# Reading a nanobody interface, edit by edit

The target is an RNA 2-O ribose methyltransferase substrate binding domain-containing protein: MSNLKNDLPSHSDASCLFEGMTSINAIIHAIESGTNDRQILRIFFDRDKTTSKSRELAFLRKESEKLGFHIEFTNSTVIDKITTGTTHGGIVAECTQRAYPVLDATFVRQDGFYVFLDGIEDPYNFGYVLRSLYAAGVDGVVLSERNWMSAAGTVARASAGTSELLSVCIADPASVPGVFRQCGYKILAAGIRNSVSLYDADMHFPLLMIVGGEKRGISAKLLSQADEIVRIDYGRVFRGSLSAASAATVLAFEALRKNRNT

The starting binder is a nanobody: QLQLVESGGGLVQPGGSLRLSCEASGFSVRDYNMYWYRQAPGKQRELVAFILGKGIKTYADSVKGRFTISRDNAKNTVYLQMNSLRPEDTAIYYCVTKEFTGLARILYWGKGTPVTVSS

Predicted structure:
């Protein structure tokens, strides 16, 4: 008997397993562009889908020649054992872990747009935020070290692969404002007290936007280091708050809108 | 092709001075952010000073007041003037710049110039 089952990744390897062509295409593009240092070790492909997924298989065979991974044909039972989602389409990539640089001035573009996400730990919400930030044209995301890195496959699915396309670094939250200020950035934080309306805020690039998590928001220390605090005005009396994903989306697209012709 | 060549390192006594040079080719230092890193034996590389394309200069706390970064656009050269040198400044000093292709950051490193501060 072959030891193939003993060589299978498990669900605990979610940071290195990517389900479905949307996530896999994103990783391939990120590797080829140099944004992402993952290597693809192998692609598990359901042999019963070689006809219905022939276009996908042809693409993967071409990329395997460029990138040096192999395609392992298997069955749905094996694929179901190593996946947690329902949208894999019979195709799963096993990758090496991604390295995330520690923030310093070389991470930062001269005239860019960056977002520091502090305290978003749910991988689904995190993926939704990253998808919006990518679509809004954010140049990179700064994170504090969090456990979501062990769920990178889930984040990739929730972000439509964009989490693997984004430039990402890790930082101690206390250091973030200083690094960006040294790079000539304006620093805005989402908040309520002593804030200006989003409609009136100066959001010209180069810009760092700080967005806090839903449980604790942005610390008082970080807020004190921002140049301005920006609030989202609601269209009615509403005593709650937007989700972190929704707030980040609104802020990022308003920043995009205000910088479209620059 | 983009290249960076450092020079000016050497052996110096504590309290002494050195001026490091970084000559660039393949691009204009006027238009790029230029960085000095150092790496002491057994330690991680650290950012020492940088000058933005727009002229803003920044220094690590450990060297502030002692080191000065400057740029000569006509010679396409960046300098690091190091005064009041201490033994803990002993390191290999690297000139660095960067480019972006899409979202990808590409760093370009010089070969380094060694600086030793000892009696």
């Amino acid at each position: 008997m072959s030891n193939l089952k003993n060589d299978l990744p498990s669900h605990s390897d979610a940071s290195c397993l990517f389900e479905g062509m949307t996530s896999i295409n994103a990783i391939i593009h990120a590797i080829e562009s140099g944004t992402n240092d993952r290597q693809i070790l192998r692609i598990f492909f359901d042999r019963d889908k070689t006809t219905s997924k022939s276009r996908e298989l042809a693409f993967l065979r071409k990329e395997s020649e460029k990138l040096g991974f192999h395609i392992e044909f298997t069955n749905s039972t094996v694929i179901d054992k190593i996946t947690t989602g329902t949208t894999h389409g019979g195709i799963v990539a096993e990758c090496t872990q991604r390295a995330y640089p520690v923030l310093d001035a070389t991470f930062v573009r001269q005239d860019g747009f960056y977002v520091f996400l502090d305290g978003i730990e749910d991988p689904y919400n995190f993926g939704y935020v990253l998808r919006s930030l990518y679509a809004a044209g954010v140049d990179g995301v700064v994170l504090s070290e969090r456990n979501w890195m062990s769920a990178a496959g889930t984040v990739a699915r929730a972000s439509a692969g964009t989490s693997e396309l984004l430039s990402v670094c890790i930082a101690d939250p206390a250091s973030v404002p200083g690094v960006f200020r040294q790079c000539g950035y304006k620093i805005l934080a989402a908040g309520i007290r002593n804030s200006v309306s989003l409609y009136d805020a100066d959001m010209h690039f180069p810009l760092l936007m700080i967005v806090g998590g839903e449980k604790r928001g942005i610390s008082a220390k970080l807020l004190s280091q921002a140049d301005e605090i920006v609030r989202i005005d609601y269209g009615r009396v509403f005593r709650g708050s937007l989700s972190a994903a929704s707030a980040a989306t609104v802020l990022a697209f308003e920043a995009l809108r205000k910088n479209r012709n620059t | 092709q983009l290249q960076l060549v450092e020079s000016g390192g050497g052996l110096v006594q504590p309290g002494g001075s050195l001026r490091l040079s970084c000559e660039a080719s393949g691009f204009s230092v006027r238009d790029y952010n230029m960085y000095w890193y150092r790496q002491a034996p057994g330690k991680q590389r650290e950012l020492v000073a940088f000058i933005l394309g727009k002229g803003i200069k920044t220094y690590a706390d450990s060297v502030k007041g002692r080191f000065t970064i400057s740029r000569d656009n006509a010679k396409n050269t960046v300098y690091l003037q190091m005064n009041s040198l201490r033994p803990e400044d002993t390191a290999i000093y690297y000139c660095v710049t960067k480019e972006f292709t899409g979202l990808a950051r590409i760093l370009y490193w010089g070969k380094g110039t060694p600086v030793t501060v000892s009696s």

The site centres on target residues D104 to D111, a stretch of helix and loop, and extends to G34, Y134, D139, Q182 and C183. The binder meets it with framework residues and three loops, CDR1 to CDR3. Numbering is sequential along each chain and follows no antibody scheme.

All structures and binding effects here come from computation, not measurement. Every edit is to the binder, and each mutant is compared with the template, the best design so far.

## CDR3 at the central stretch

Is K to R at position 98 favourable for binding?

Result: Yes, it is predicted to be favourable, and R98 enters the template. The lysine hydrogen-bonds to the backbone of target A105, T106 and V108. Arginine still rests against T106 but keeps only the V108 bond, so the contacts do not explain the gain.

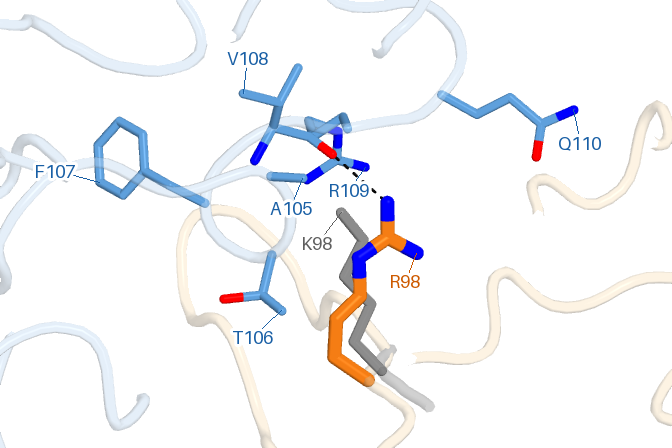
K to R at position 98, with the old side chain gray, the new one orange and target A105 to Q110 blue. These views use one predicted model apiece and draw its polar contacts as dashes; the discussion ignores those that don't recur across predictions.

Does R to W at position 98 tend to improve or spoil binding?

Result: It spoils predicted binding badly, so R98 stays. Tryptophan keeps the bond to target V108, but the binder shifts. Despite new contacts with target Q110 and Q182, binder Y35 leaves A105 and T106, and binder Y37 loses its bond to D104. The rigid ring is probably too bulky here.

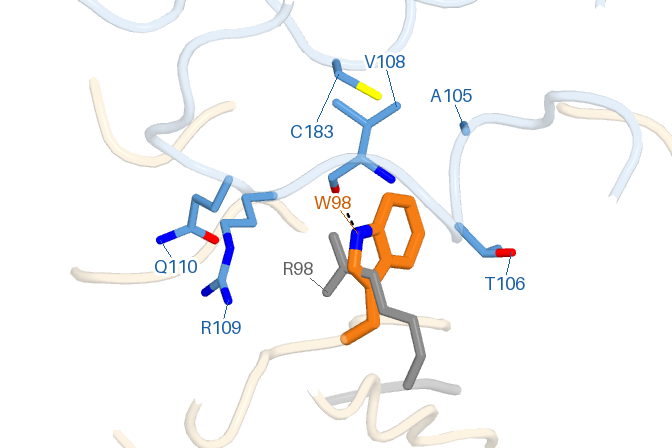
R to W at position 98, near target A105, T106 and V108.

## CDR2 beside target Q182

Which direction does binding move with T to S at position 58?

Result: Upward in the prediction, and S58 joins the template. Both side chains lie against target Q182. Serine keeps the hydroxyl and drops a methyl group, which may ease the fit.

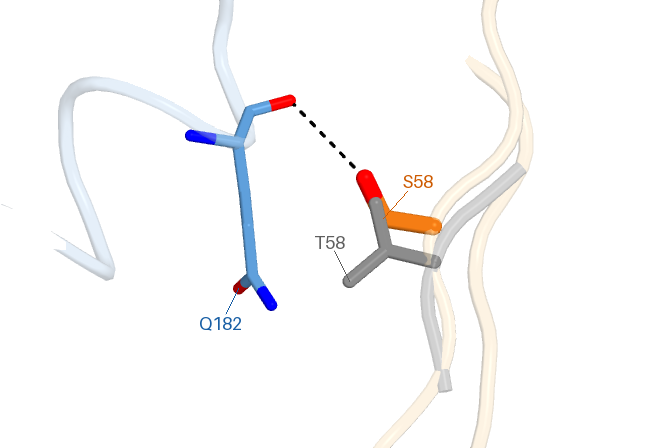
T to S at position 58, beside target Q182.

Is binding lower or higher after S to V at position 58 with T to L at position 101?

Result: Much lower, as computed, and neither edit is kept. Valine still meets target Q182, while CDR3 position 101 has no lasting contact before or after. Valine branches near the backbone, as threonine does, and may fit poorly, but either edit could be responsible.

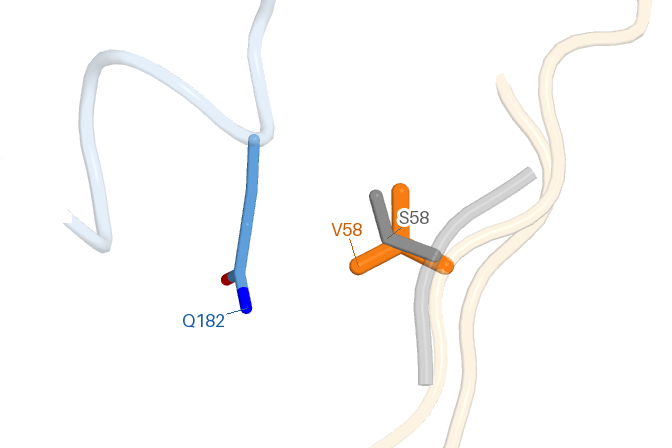
S to V at position 58, beside target Q182.

## Around the CDR3 and CDR2 contacts

Is F to W at position 100 a favourable change?

Result: No, it is modelled as unfavourable, and F100 remains. This CDR3 phenylalanine sits against target V108 and R109. Tryptophan keeps R109 but trades V108 for F107, suggesting that the larger ring settles less well.

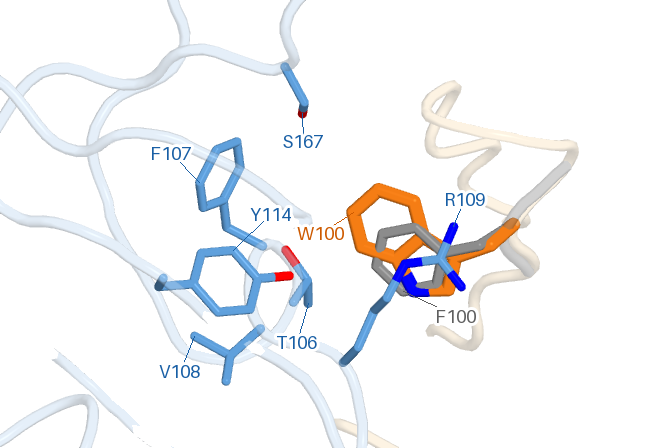
F to W at position 100, near target F107, V108 and R109.

Does S to N at position 58 improve binding or spoil it?

Result: It seems to do neither in the prediction, so S58 stays. Asparagine keeps the contact with target Q182 and adds a hydrogen bond to its backbone. That bond may only repay the cost of displacing water.

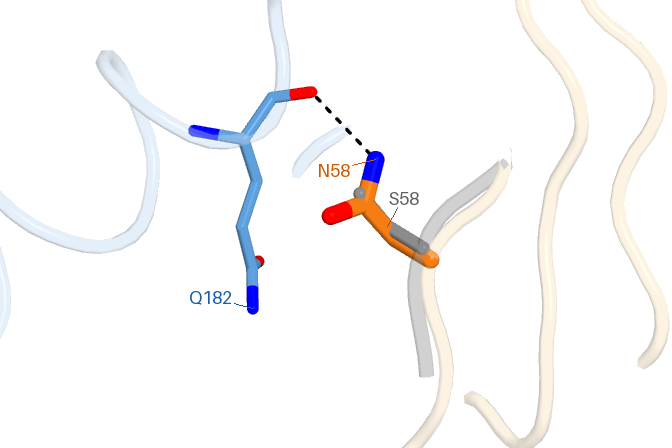
S to N at position 58, beside target Q182.

Which way does binding move with R to N at position 105?

Result: Sharply downward, as modelled, and R105 stays. This CDR3 arginine hydrogen-bonds to target T106, whereas the shorter asparagine bonds to S167. New bonds form elsewhere, but binder R98 and G102 lose theirs to target V108 and R109. Arginine may help seat the whole loop.

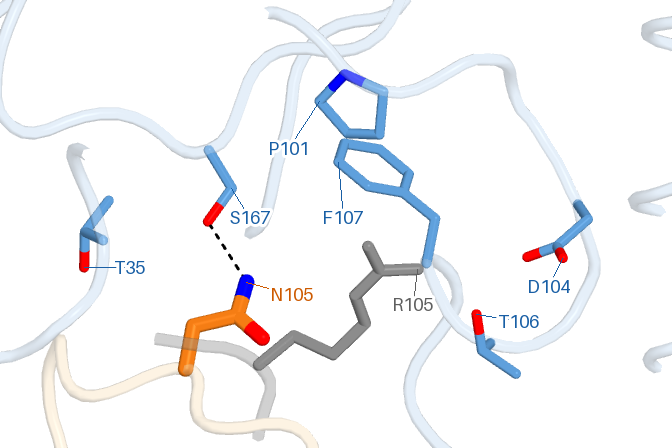
R to N at position 105, near target T106 and S167.

Is binding lower or higher after S to D at position 58 with R to K at position 105?

Result: Far lower by prediction, and the template stands. The original residues meet target Q182 and T106 respectively, but the mutant cannot be placed reliably, so its contacts are unknown. The added negative charge, the loss of arginine's forked tip, or both could matter.

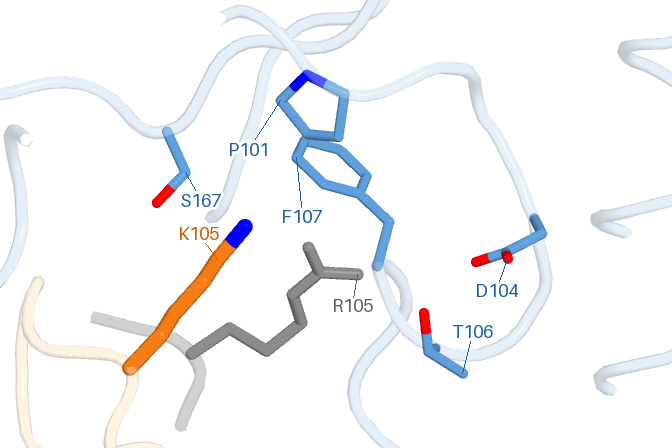
R to K at position 105, with target D104, T106 and F107.

Is F to S at position 50 with R to V at position 98 favourable?

Result: The pair is predicted to be neutral and is not carried forward. In CDR2, serine gives up phenylalanine's packing against target A105, Q182 and C183. Valine loses the bond to target V108 and only grazes T106. New bonds from binder D31 and Y35 to target Q110 and A105 may compensate.

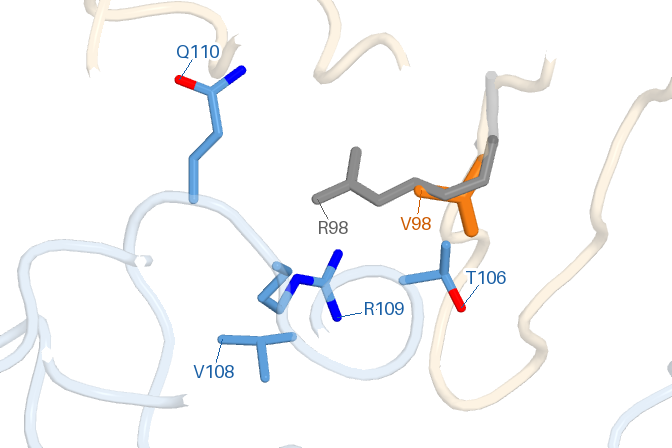
R to V at position 98, near target T106 and V108.

Does R to M at position 105 tend to improve or spoil binding?

Result: It tends to spoil computed binding, so R105 remains. Methionine leans on target F107 instead of bonding to T106. A long nonpolar chain apparently replaces only part of what arginine offers.

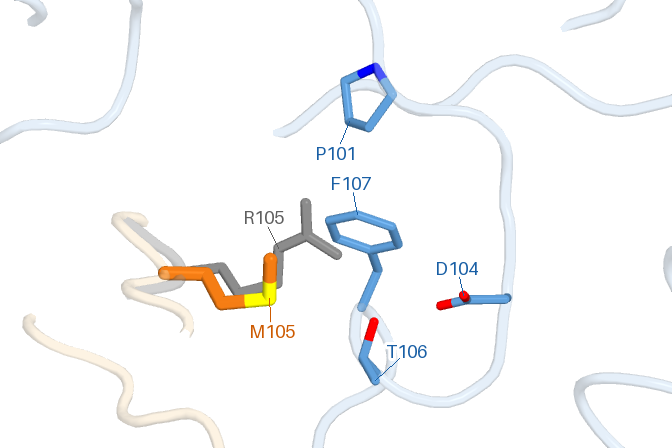
R to M at position 105, near target T106 and F107.

Where does binding go with R to H at position 105?

Result: Steeply downward in the model, and the edit is dropped. Histidine lies against target S167 without the T106 bond, and binder R98 and F100 both lose hold of target V108. As with asparagine, a shorter reach may unsettle CDR3.

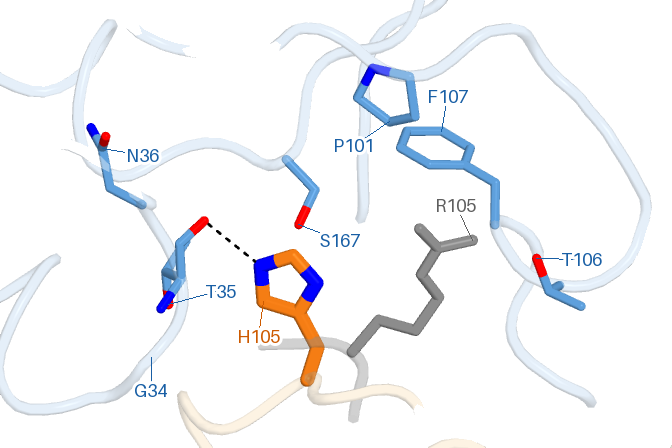
R to H at position 105, near target T106 and S167.

Is binding lower or higher after R to Q at position 98 with T to R at position 101?

Result: Higher, as predicted, and both edits enter the template. Glutamine gives up the bond to target V108 and only brushes it and T106, while position 101 still has no stable partner. In CDR1, binder D31 and Y35 gain bonds to target Q110 and A105, and binder N33 settles against Q110. A smaller residue at 98 may let CDR1 engage, as the valine mutant also suggests, but neither edit can be credited alone.

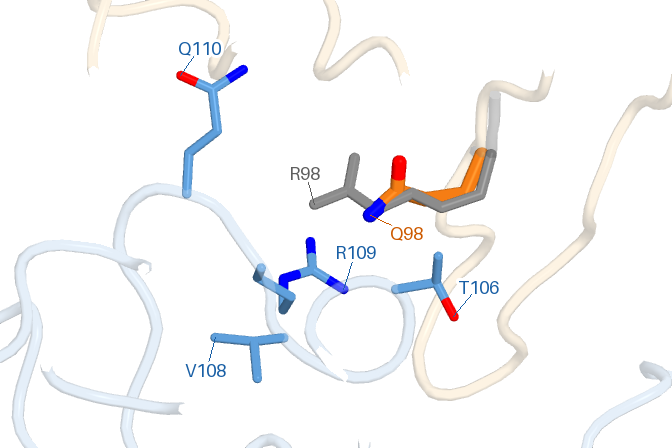
R to Q at position 98, near target T106, V108 and Q110.

## CDR1 and its neighbouring loops

Is N to H at position 33 with Y to L at position 59 favourable?

Result: No, the pair is computed to be unfavourable and is set aside. Asparagine bonds to and rests against target Q110. Histidine stays there, bonding to its backbone, but binder D31 loses its own Q110 bond. Leucine drops tyrosine's faint contact with target Q182. Disturbance around Q110 is one possible cause.

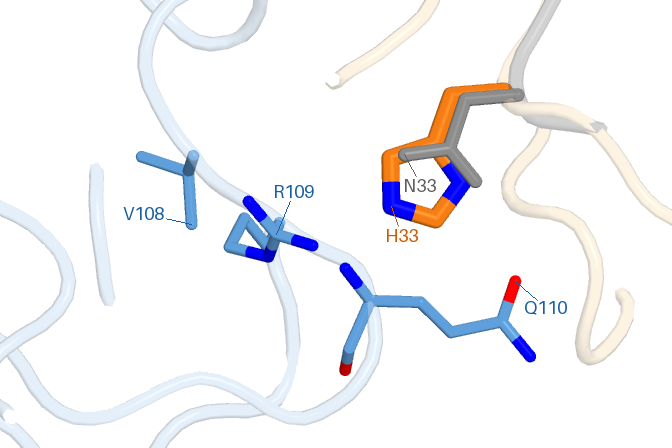
N to H at position 33, near target V108, R109 and Q110.

Does Y to I at position 59 improve or spoil binding?

Result: Neither, by prediction, so Y59 stays. Binder positions 58 and 59 lose touch with target Q182, while the backbone of binder K54 gains a bond to Q110. This tolerance points toward histidine as the previous mutant's problem, although isoleucine is an imperfect stand-in for leucine.

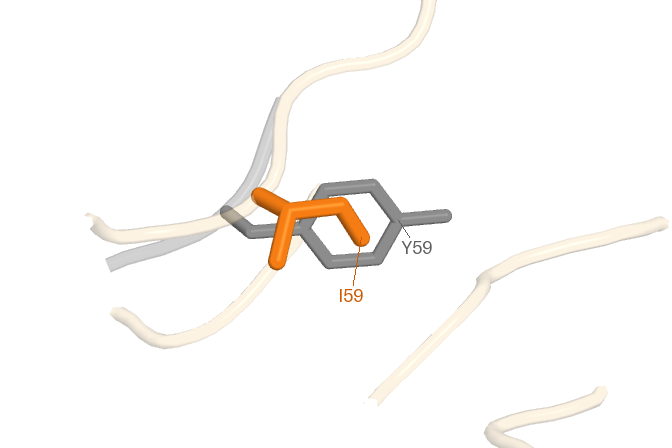
Y to I at position 59, with no target residue near enough to draw.

Which direction does binding take with Y to G at position 35 and F to I at position 100?

Result: Far downward, as modelled, and neither edit is kept. Glycine loses tyrosine's packing against target A105 and T106 and its bond to the A105 backbone. Isoleucine reaches target R109 but no longer V108. Removing both rings probably leaves the central stretch poorly covered, though their shares cannot be separated.

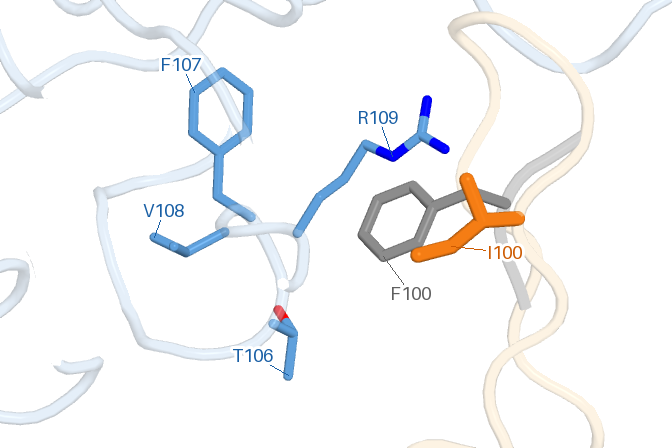
F to I at position 100, near target V108 and R109.

Is binding lower or higher after F to S at position 100 with G to Y at position 102?

Result: Predicted binding is much lower, and the template is unchanged. Binder F100 covers target V108 and R109, and the backbone of binder G102 bonds to R109. The mutant has no dependable arrangement to compare. Serine may sacrifice packing, and tyrosine may crowd the loop.

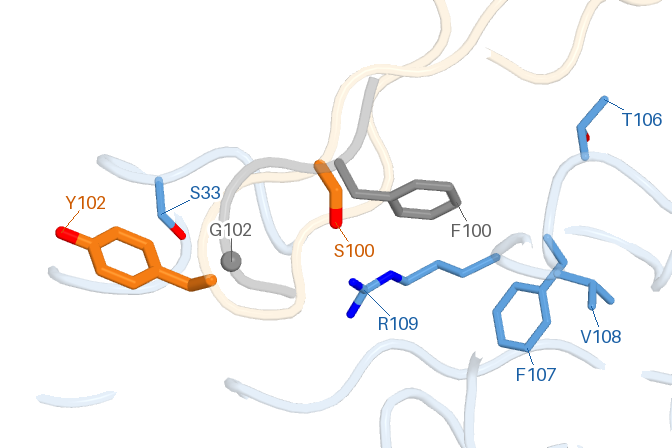
F to S at position 100 and G to Y at position 102, with target V108 and R109.

Is Y to P at position 35 favourable?

Result: No, it is predicted to be strongly unfavourable, and Y35 stays. Proline loses the packing and bond at target A105 and scarcely reaches T106. It lacks the aromatic ring and hydroxyl, and may also distort the binder's backbone.

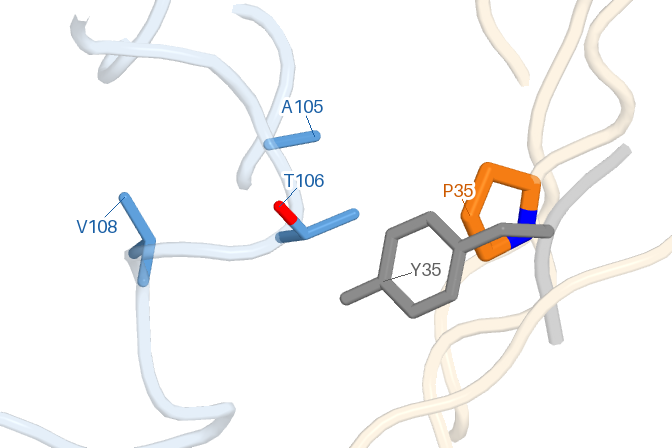
Y to P at position 35, near target A105, T106 and V108.

## The whole interface

The best design carries T to S at position 58, K to Q at position 98 and T to R at position 101. It is predicted to bind far better than the start, with a confidently modelled interface.

Its sequence is: QLQLVESGGGLVQPGGSLRLSCEASGFSVRDYNMYWYRQAPGKQRELVAFILGKGIKSYADSVKGRFTISRDNAKNTVYLQMNSLRPEDTAIYYCVTQEFRGLARILYWGKGTPVTVSS

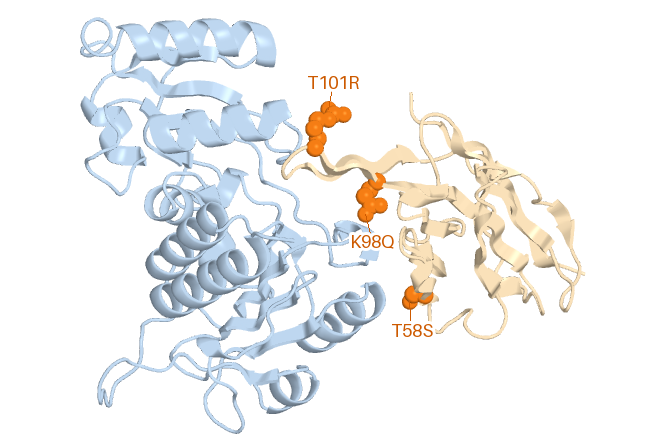
The final complex, with the target pale blue, the binder pale orange and side chains that differ from the start as orange spheres.

The predictions favour a binder that covers the target's central stretch: tyrosine at 35 against A105 and T106, phenylalanine at 100 against V108 and R109, and arginine at 105 bonding to T106. Binder D31 and N33 hold target Q110, and the G102 backbone holds R109. Binder Y37 bonding to target D104, and binder K54 pairing with the opposite charge of D111, also appear in the model but are untested by edits.

The predictions also favour serine or asparagine at 58, and glutamine at 98 together with arginine at 101. They argue against tryptophan at 98 or 100, removing the rings at 35 and 100, and replacing R105. They do not reward every added hydrogen bond, so judge each edit by what happens across the whole interface.